Q: How can a nanobody grip a helical surface where greasy side chains sit among charged and polar ones? The target is an Hpt domain-containing protein from Sulfuricurvum sp.

Target sequence: MMDNTLYIEGIDIKSALGRVAGNEKLLRKLLGRFVETQTDAITRIKTAIALNDLETAIRESHTIKGLAGNFGANTLFHNAETLEFLLREPMRDHLDEVLLTLEIEFKQIMKKITVSLAITEVSPQTNLQ

Starting nanobody: QVQLVETGGGLVQAGGSLRLSCAASGSTFNIAFMGWFRQAPGKEREFVATIFWYFNKAYYADSVKGRFTISRDNGKNMVYLQMHSLKPEDTAIYYCAAEVRDSPGSADSTYYWGQGTQVTVSS

Computed backbone of the complex, before any changes:
Amino acid sequence: MMDNTLYIEGIDIKSALGRVAGNEKLLRKLLGRFVETQTDAITRIKTAIALNDLETAIRESHTIKGLAGNFGANTLFHNAETLEFLLREPMRDHLDEVLLTLEIEFKQIMKKITVSLAITEVSPQTNLQ
Amino acid sequence: QVQLVETGGGLVQAGGSLRLSCAASGSTFNIAFMGWFRQAPGKEREFVATIFWYFNKAYYADSVKGRFTISRDNGKNMVYLQMHSLKPEDTAIYYCAAEVRDSPGSADSTYYWGQGTQVTVSS
Repeated sequence: MMDNTLYIEGIDIKSALGRVAGNEKLLRKLLGRFVETQTDAITRIKTAIALNDLETAIRESHTIKGLAGNFGANTLFHNAETLEFLLREPMRDHLDEVLLTLEIEFKQIMKKITVSLAITEVSPQTNLQ
Repeated sequence: QVQLVETGGGLVQAGGSLRLSCAASGSTFNIAFMGWFRQAPGKEREFVATIFWYFNKAYYADSVKGRFTISRDNGKNMVYLQMHSLKPEDTAIYYCAAEVRDSPGSADSTYYWGQGTQVTVSS
């Protein structure tokens, strides 16, 4: 019997479910929407930095931080938190390292969400209980 | 709700060393980072060093890199700033700062500041 429990490596599902009052269907929808709408987020941050548009880079980093916090993606949350701070302070030699770390974690989380949602997709037959 | 108390400031000759300490008390469960800022007379407050709680990783302003080291006690809400090779340009009031999240995983947070400790570096 296939386990329908939502599990995503790197995401604290218990915490995320708590934020949506136990509504797993809503959580799945929000995670799917995150993947769908944030595909280009790292590209937007890199572009903003290259154009010296630090206001936009900070806003986008803050958005990733907020979304990661809502989903319990703790490593992603703290990577975004660090980047947001560094964009406000003149620390150029750290910025590239932190941006790369954020990008790697972001891509991994996006992939893990996508795979987990496909594997644990709720079907009408499975949920008739 | 968080109180920060700095100690360790004083007068030191150029080339000398000082160690600053900062203790956080109160509702300290959700510290994002603690760090040090400084303000010299007639200048704006500037970043010195910070250490992030989750990764236990430190970051430094270019002007102090290689001379200052920030550290924290494991499992405690204390940070230290070990300052070496001090220059007259390091003369300032040094403020401890902490960013504390409103709740676990919240993007919203509150900044707390200590009262500051004077560091004076004479030539």

A: It has to cover the nonpolar patches while giving any polar groups it buries a partner. All structures and outcomes here are computed, and none is measured. Numbering runs sequentially along each chain, without an antibody scheme.

At the start, binder F33, F37, F47, T50 and F52 surround target F85, while the binder's CDR2 and CDR3 loops reach along the neighboring surface. Each candidate is compared with the reference, the best design so far.

Q: What does A32Y do in the binder's CDR1?

A: It underperforms in silico by a wide margin. The alanine only grazes target E81, and with tyrosine the complex cannot be placed reliably. There may be too little room for a ring.

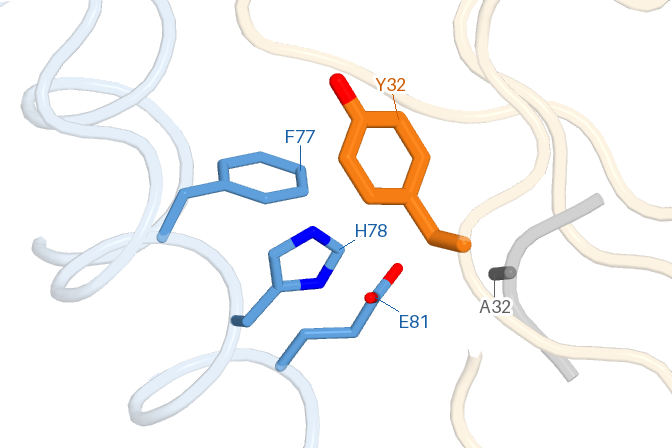
A32Y near target F77, H78 and E81, with the old side chain gray, the new one orange and the target's residues blue. Throughout, dashed lines are the polar contacts of just the one model drawn; the discussion ignores those that don't recur across predictions.

Q: And G105N, in CDR3?

A: Predicted affinity is about the same. The glycine lies lightly against target R19, G69 and F77. Asparagine forms hydrogen bonds to target N74 and H78, but binder A107 loses its backbone hydrogen bond to target K65, so gain and loss may cancel.

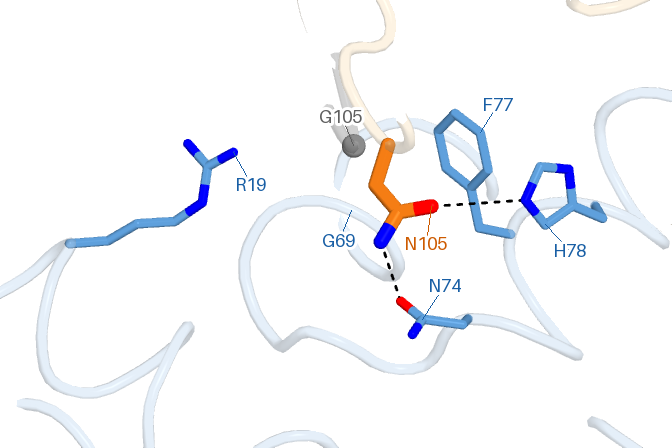
G105N with target R19, G69, N74, F77 and H78.

Q: How does Y59P fare in CDR2?

A: It is computed to be strongly unfavorable. The tyrosine nestles among target T82, L86, H94 and V98, and the proline candidate has no dependable binding geometry. Proline removes that broad ring and may also distort the binder's strand.

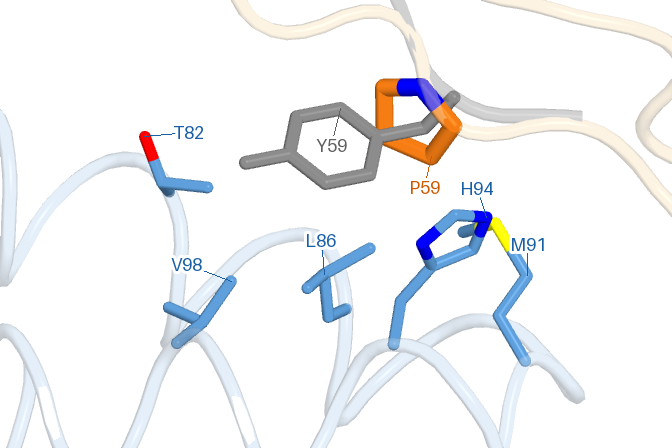
Y59P laid onto the earlier design's pose, with target T82, L86, M91, H94 and V98.

Q: What about P104L in CDR3?

A: Predicted affinity is lower. The proline's backbone hydrogen-bonds to target R19, whereas leucine makes no lasting contact, and the bond from binder A107 to target K65 also goes. Proline's rigidity may help shape this loop.

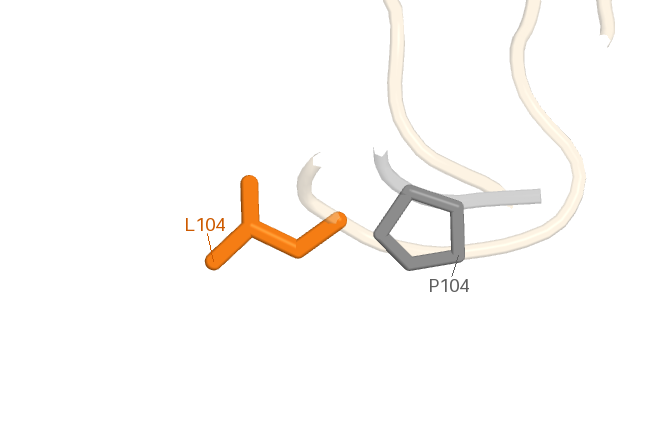
P104L, with no target residue near enough to be drawn.

Q: What happens with G105Y?

A: This candidate outperforms the starting design in silico and becomes the reference. Where glycine offered almost no surface, tyrosine rests against target N74, F77 and H78 and hydrogen-bonds to H78. Binder A32 also settles against target E81, although binder P104 loses its bond to target R19. The ring's wider coverage probably outweighs that loss.

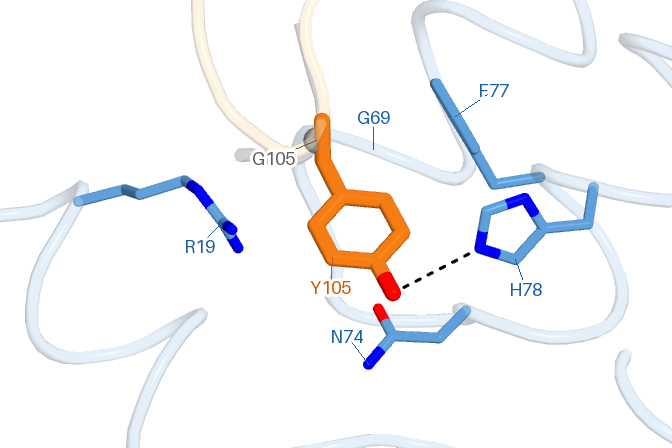
G105Y beside target R19, G69, N74, F77 and H78.

Q: And Y105Q at the same position?

A: The replacement is computed to be unfavorable. Glutamine touches and hydrogen-bonds to target N74 but gives up F77 and H78, and binder A107 loses its bond to target K65. An amide apparently cannot substitute for the ring's flat face.

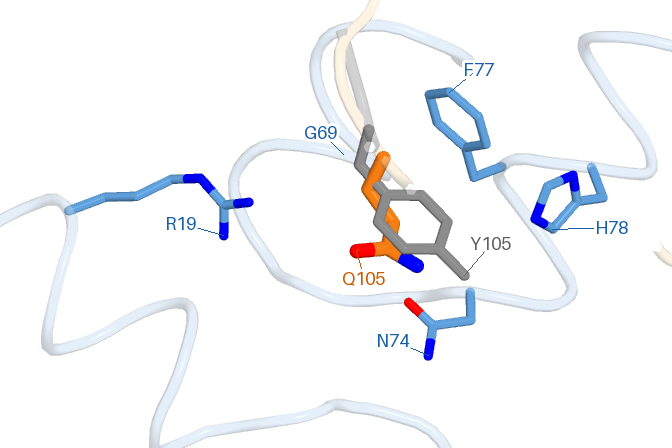
Y105Q with target R19, G69, N74, F77 and H78.

Q: What does Y54N do in CDR2?

A: It underperforms the reference in silico. Tyrosine leans on target H78, and asparagine keeps that contact while adding a hydrogen bond. However, binder A32 and F52 come away from target E81, and binder F55 from target N79, suggesting that the larger residue helps seat its neighbors.

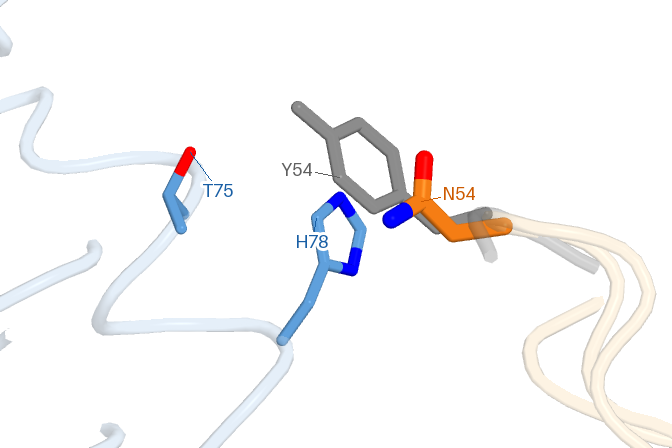
Y54N beside target T75 and H78.

Q: How about R101F in CDR3?

A: Predicted affinity is much lower. Arginine lies against target F77 and forms a salt bridge with target E81. With phenylalanine the binder shifts, the ring merely brushes target G66 and N70, and binder Y105 and F37 lose target F77 and E89, respectively. The charge pair probably helps hold the whole arrangement in register.

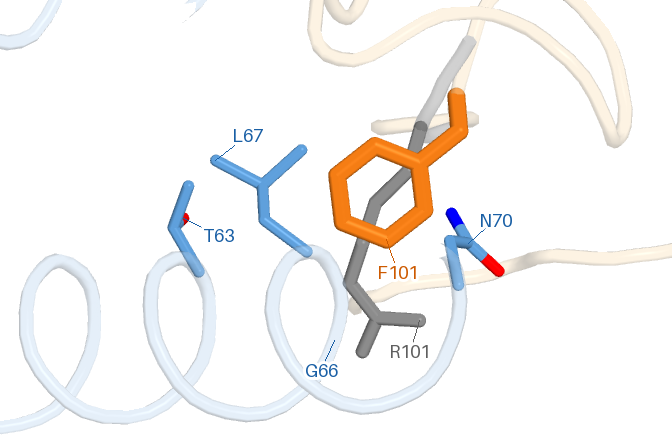
R101F with the old binder laid onto the new pose, showing target T63, G66, L67 and N70.

Q: What comes of Y54T?

A: This candidate underperforms in silico. Like asparagine, threonine touches and hydrogen-bonds to target H78, and again binder A32 leaves target E81 and binder F55 leaves target N79. Neither small polar residue seems to make up for the tyrosine's bulk.

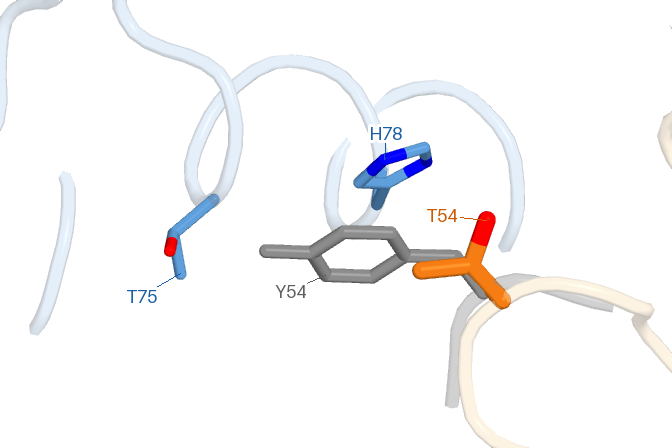
Y54T beside target T75 and H78.

Q: And K57Y in CDR2?

A: It is computed to be highly unfavorable. Lysine forms a salt bridge with target E97, while tyrosine finds no stable partner, and binder Y105 also loses its hydrogen bond to target H78. A neutral ring appears poorly suited to a spot facing a carboxylate.

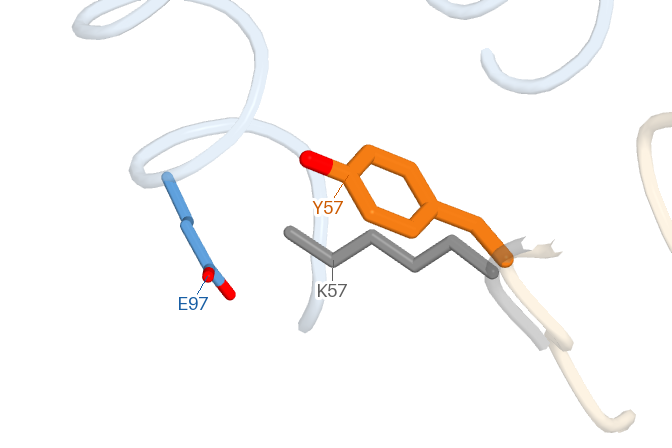
K57Y with target E97.

Q: What does Y111K change in CDR3?

A: Predicted affinity is essentially unchanged. Tyrosine only skims target F85 and R88, and lysine makes no persistent contact. Binder R101 gains a hydrogen bond to target H78, and binder E99 no longer sits close to the like charge of target E81, but binder A32 loses its contact with E81.

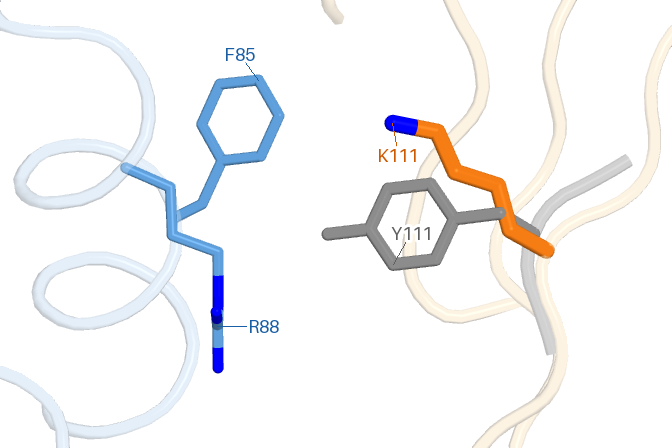
Y111K near target F85 and R88.

Q: How does Y59H compare?

A: It underperforms heavily in silico. Histidine still reaches target L86 and H94 but misses T82 and V98, and binder A32 and F52 lose target E81. Together with the proline result, this suggests that the largely nonpolar patch needs tyrosine's full reach.

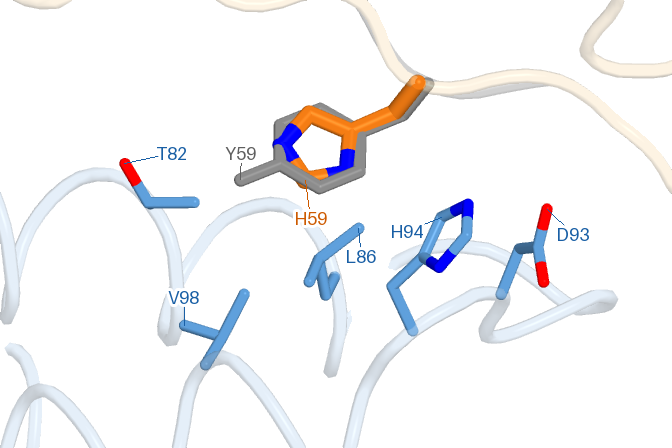
Y59H with target T82, L86, D93, H94 and V98.

Q: And Y111V?

A: It is computed to be neutral. Valine gives up the faint contacts with target F85 and R88 and makes no firm ones of its own, so the ring seems to contribute little here.

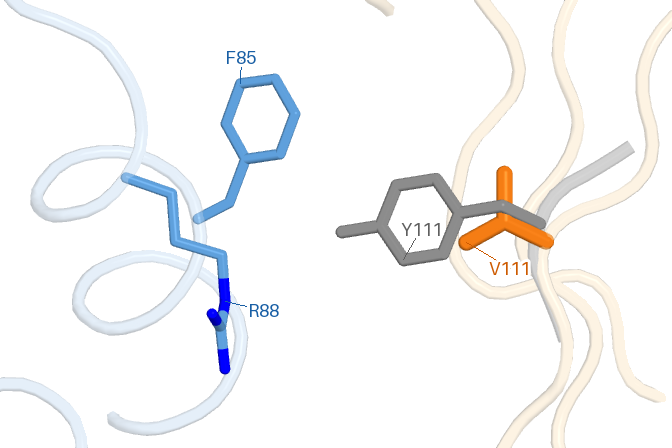
Y111V near target F85 and R88.

Q: What is the result of Y105R?

A: Predicted affinity falls sharply. Like glutamine, arginine touches and hydrogen-bonds to target N74 while losing F77 and H78, and binder A107 loses its bond to target K65. A positive charge near target R19 might add a penalty, though the contacts alone do not explain the larger drop.

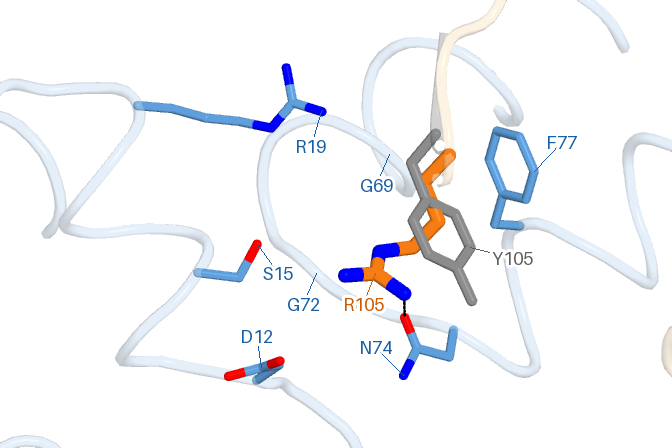
Y105R with target D12, S15, R19, G69, G72, N74 and F77.

Q: What about Y111R?

A: It outperforms the reference in silico and is carried forward alongside G105Y. Arginine exchanges tyrosine's glancing contacts with target F85 and R88 for equally light ones with F85 and E89. The changes around binder R101, E99 and A32 match those with lysine, so they cannot explain the gain alone. Arginine may reach toward the acidic target E89 better than lysine does, but that is an inference.

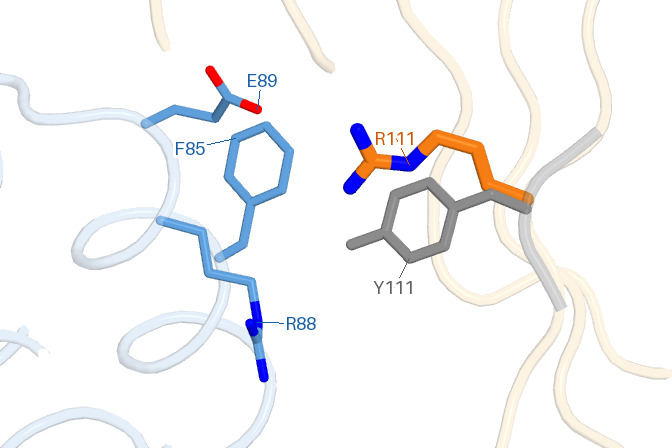
Y111R near target F85, R88 and E89.

Q: How does F55R fare in CDR2?

A: Predicted affinity stays roughly level. Phenylalanine lies against target H78 and N79, while arginine has no consistent contact. Binder F52 also loses target E81, and binder R101 its bond to target H78. The contacts do not explain why these losses cost so little.

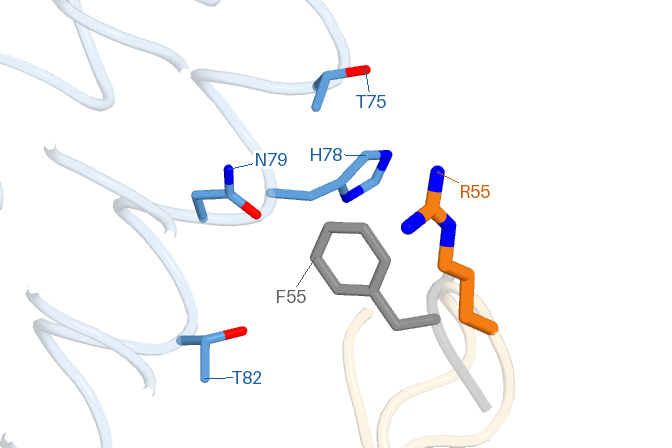
F55R with target T75, H78, N79 and T82.

Q: And F52H, in the same loop?

A: It is computed to be favorable and joins the reference. Phenylalanine sits against target E81, T82 and F85, whereas histidine rests on target H78 and hydrogen-bonds to E81. Binder F33 now covers target E81 and T82, and binder A107 meets target H62, although binder Y105 loses its hold on target H78. A ring that can donate a hydrogen bond plausibly suits the carboxylate better than a purely nonpolar one.

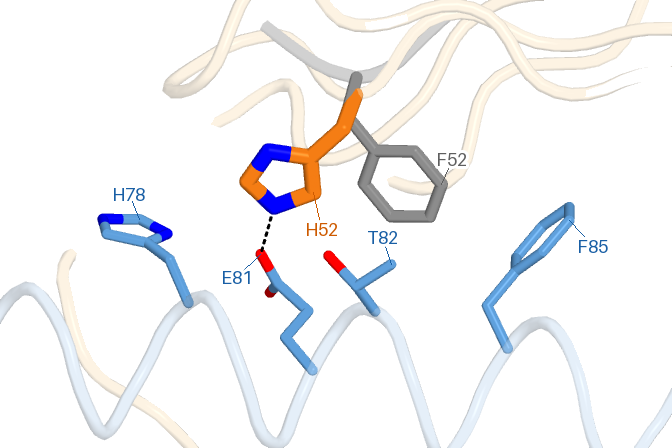
F52H with target H78, E81, T82 and F85.

Q: Which design is best overall?

A: The one carrying F52H+G105Y+Y111R. Its predicted affinity is far higher than that of the start, and its interface is modelled with confidence. In this complex, binder R111 forms a salt bridge with target E89.

Final nanobody: QVQLVETGGGLVQAGGSLRLSCAASGSTFNIAFMGWFRQAPGKEREFVATIHWYFNKAYYADSVKGRFTISRDNGKNMVYLQMHSLKPEDTAIYYCAAEVRDSPYSADSTRYWGQGTQVTVSS

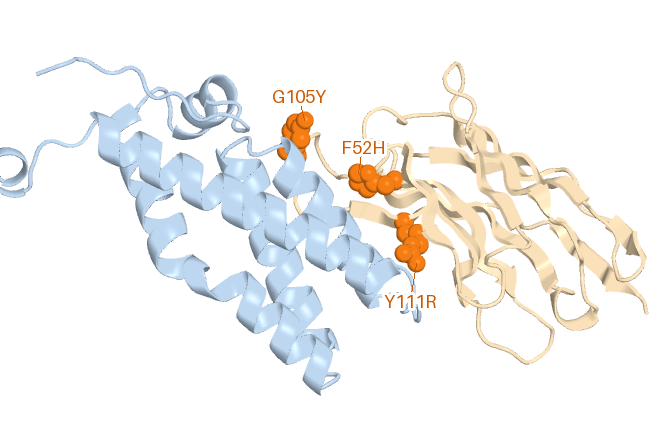
The whole final complex, with the target pale blue, the binder pale orange and the side chains that differ from the start as orange spheres.

Q: So what does this target want from a binder?

A: The predictions favor aromatic cover combined with well-placed partners for the target's acids. The cover comes from binder Y59 across target T82, L86, H94 and V98, binder Y105 against target N74 and F77, and binder Y54 on target H78. Binder F33, F47 and T50 enclose target F85, though no candidate tests them.

For the acids, the predictions favor binder K57 opposite target E97, binder R101 and the hydrogen-bonding H52 at target E81, and arginine specifically at binder position 111, near target E89. Binder position 55 tolerates arginine as well as phenylalanine.

They disfavor a bulky ring at binder position 32, leucine in place of binder P104, and neutral rings in place of the salt-bridging binder K57 and R101. They also disfavor shrinking binder Y54 or Y59, or trading binder Y105 for a flexible polar chain, even when the replacement offers a hydrogen bond of its own.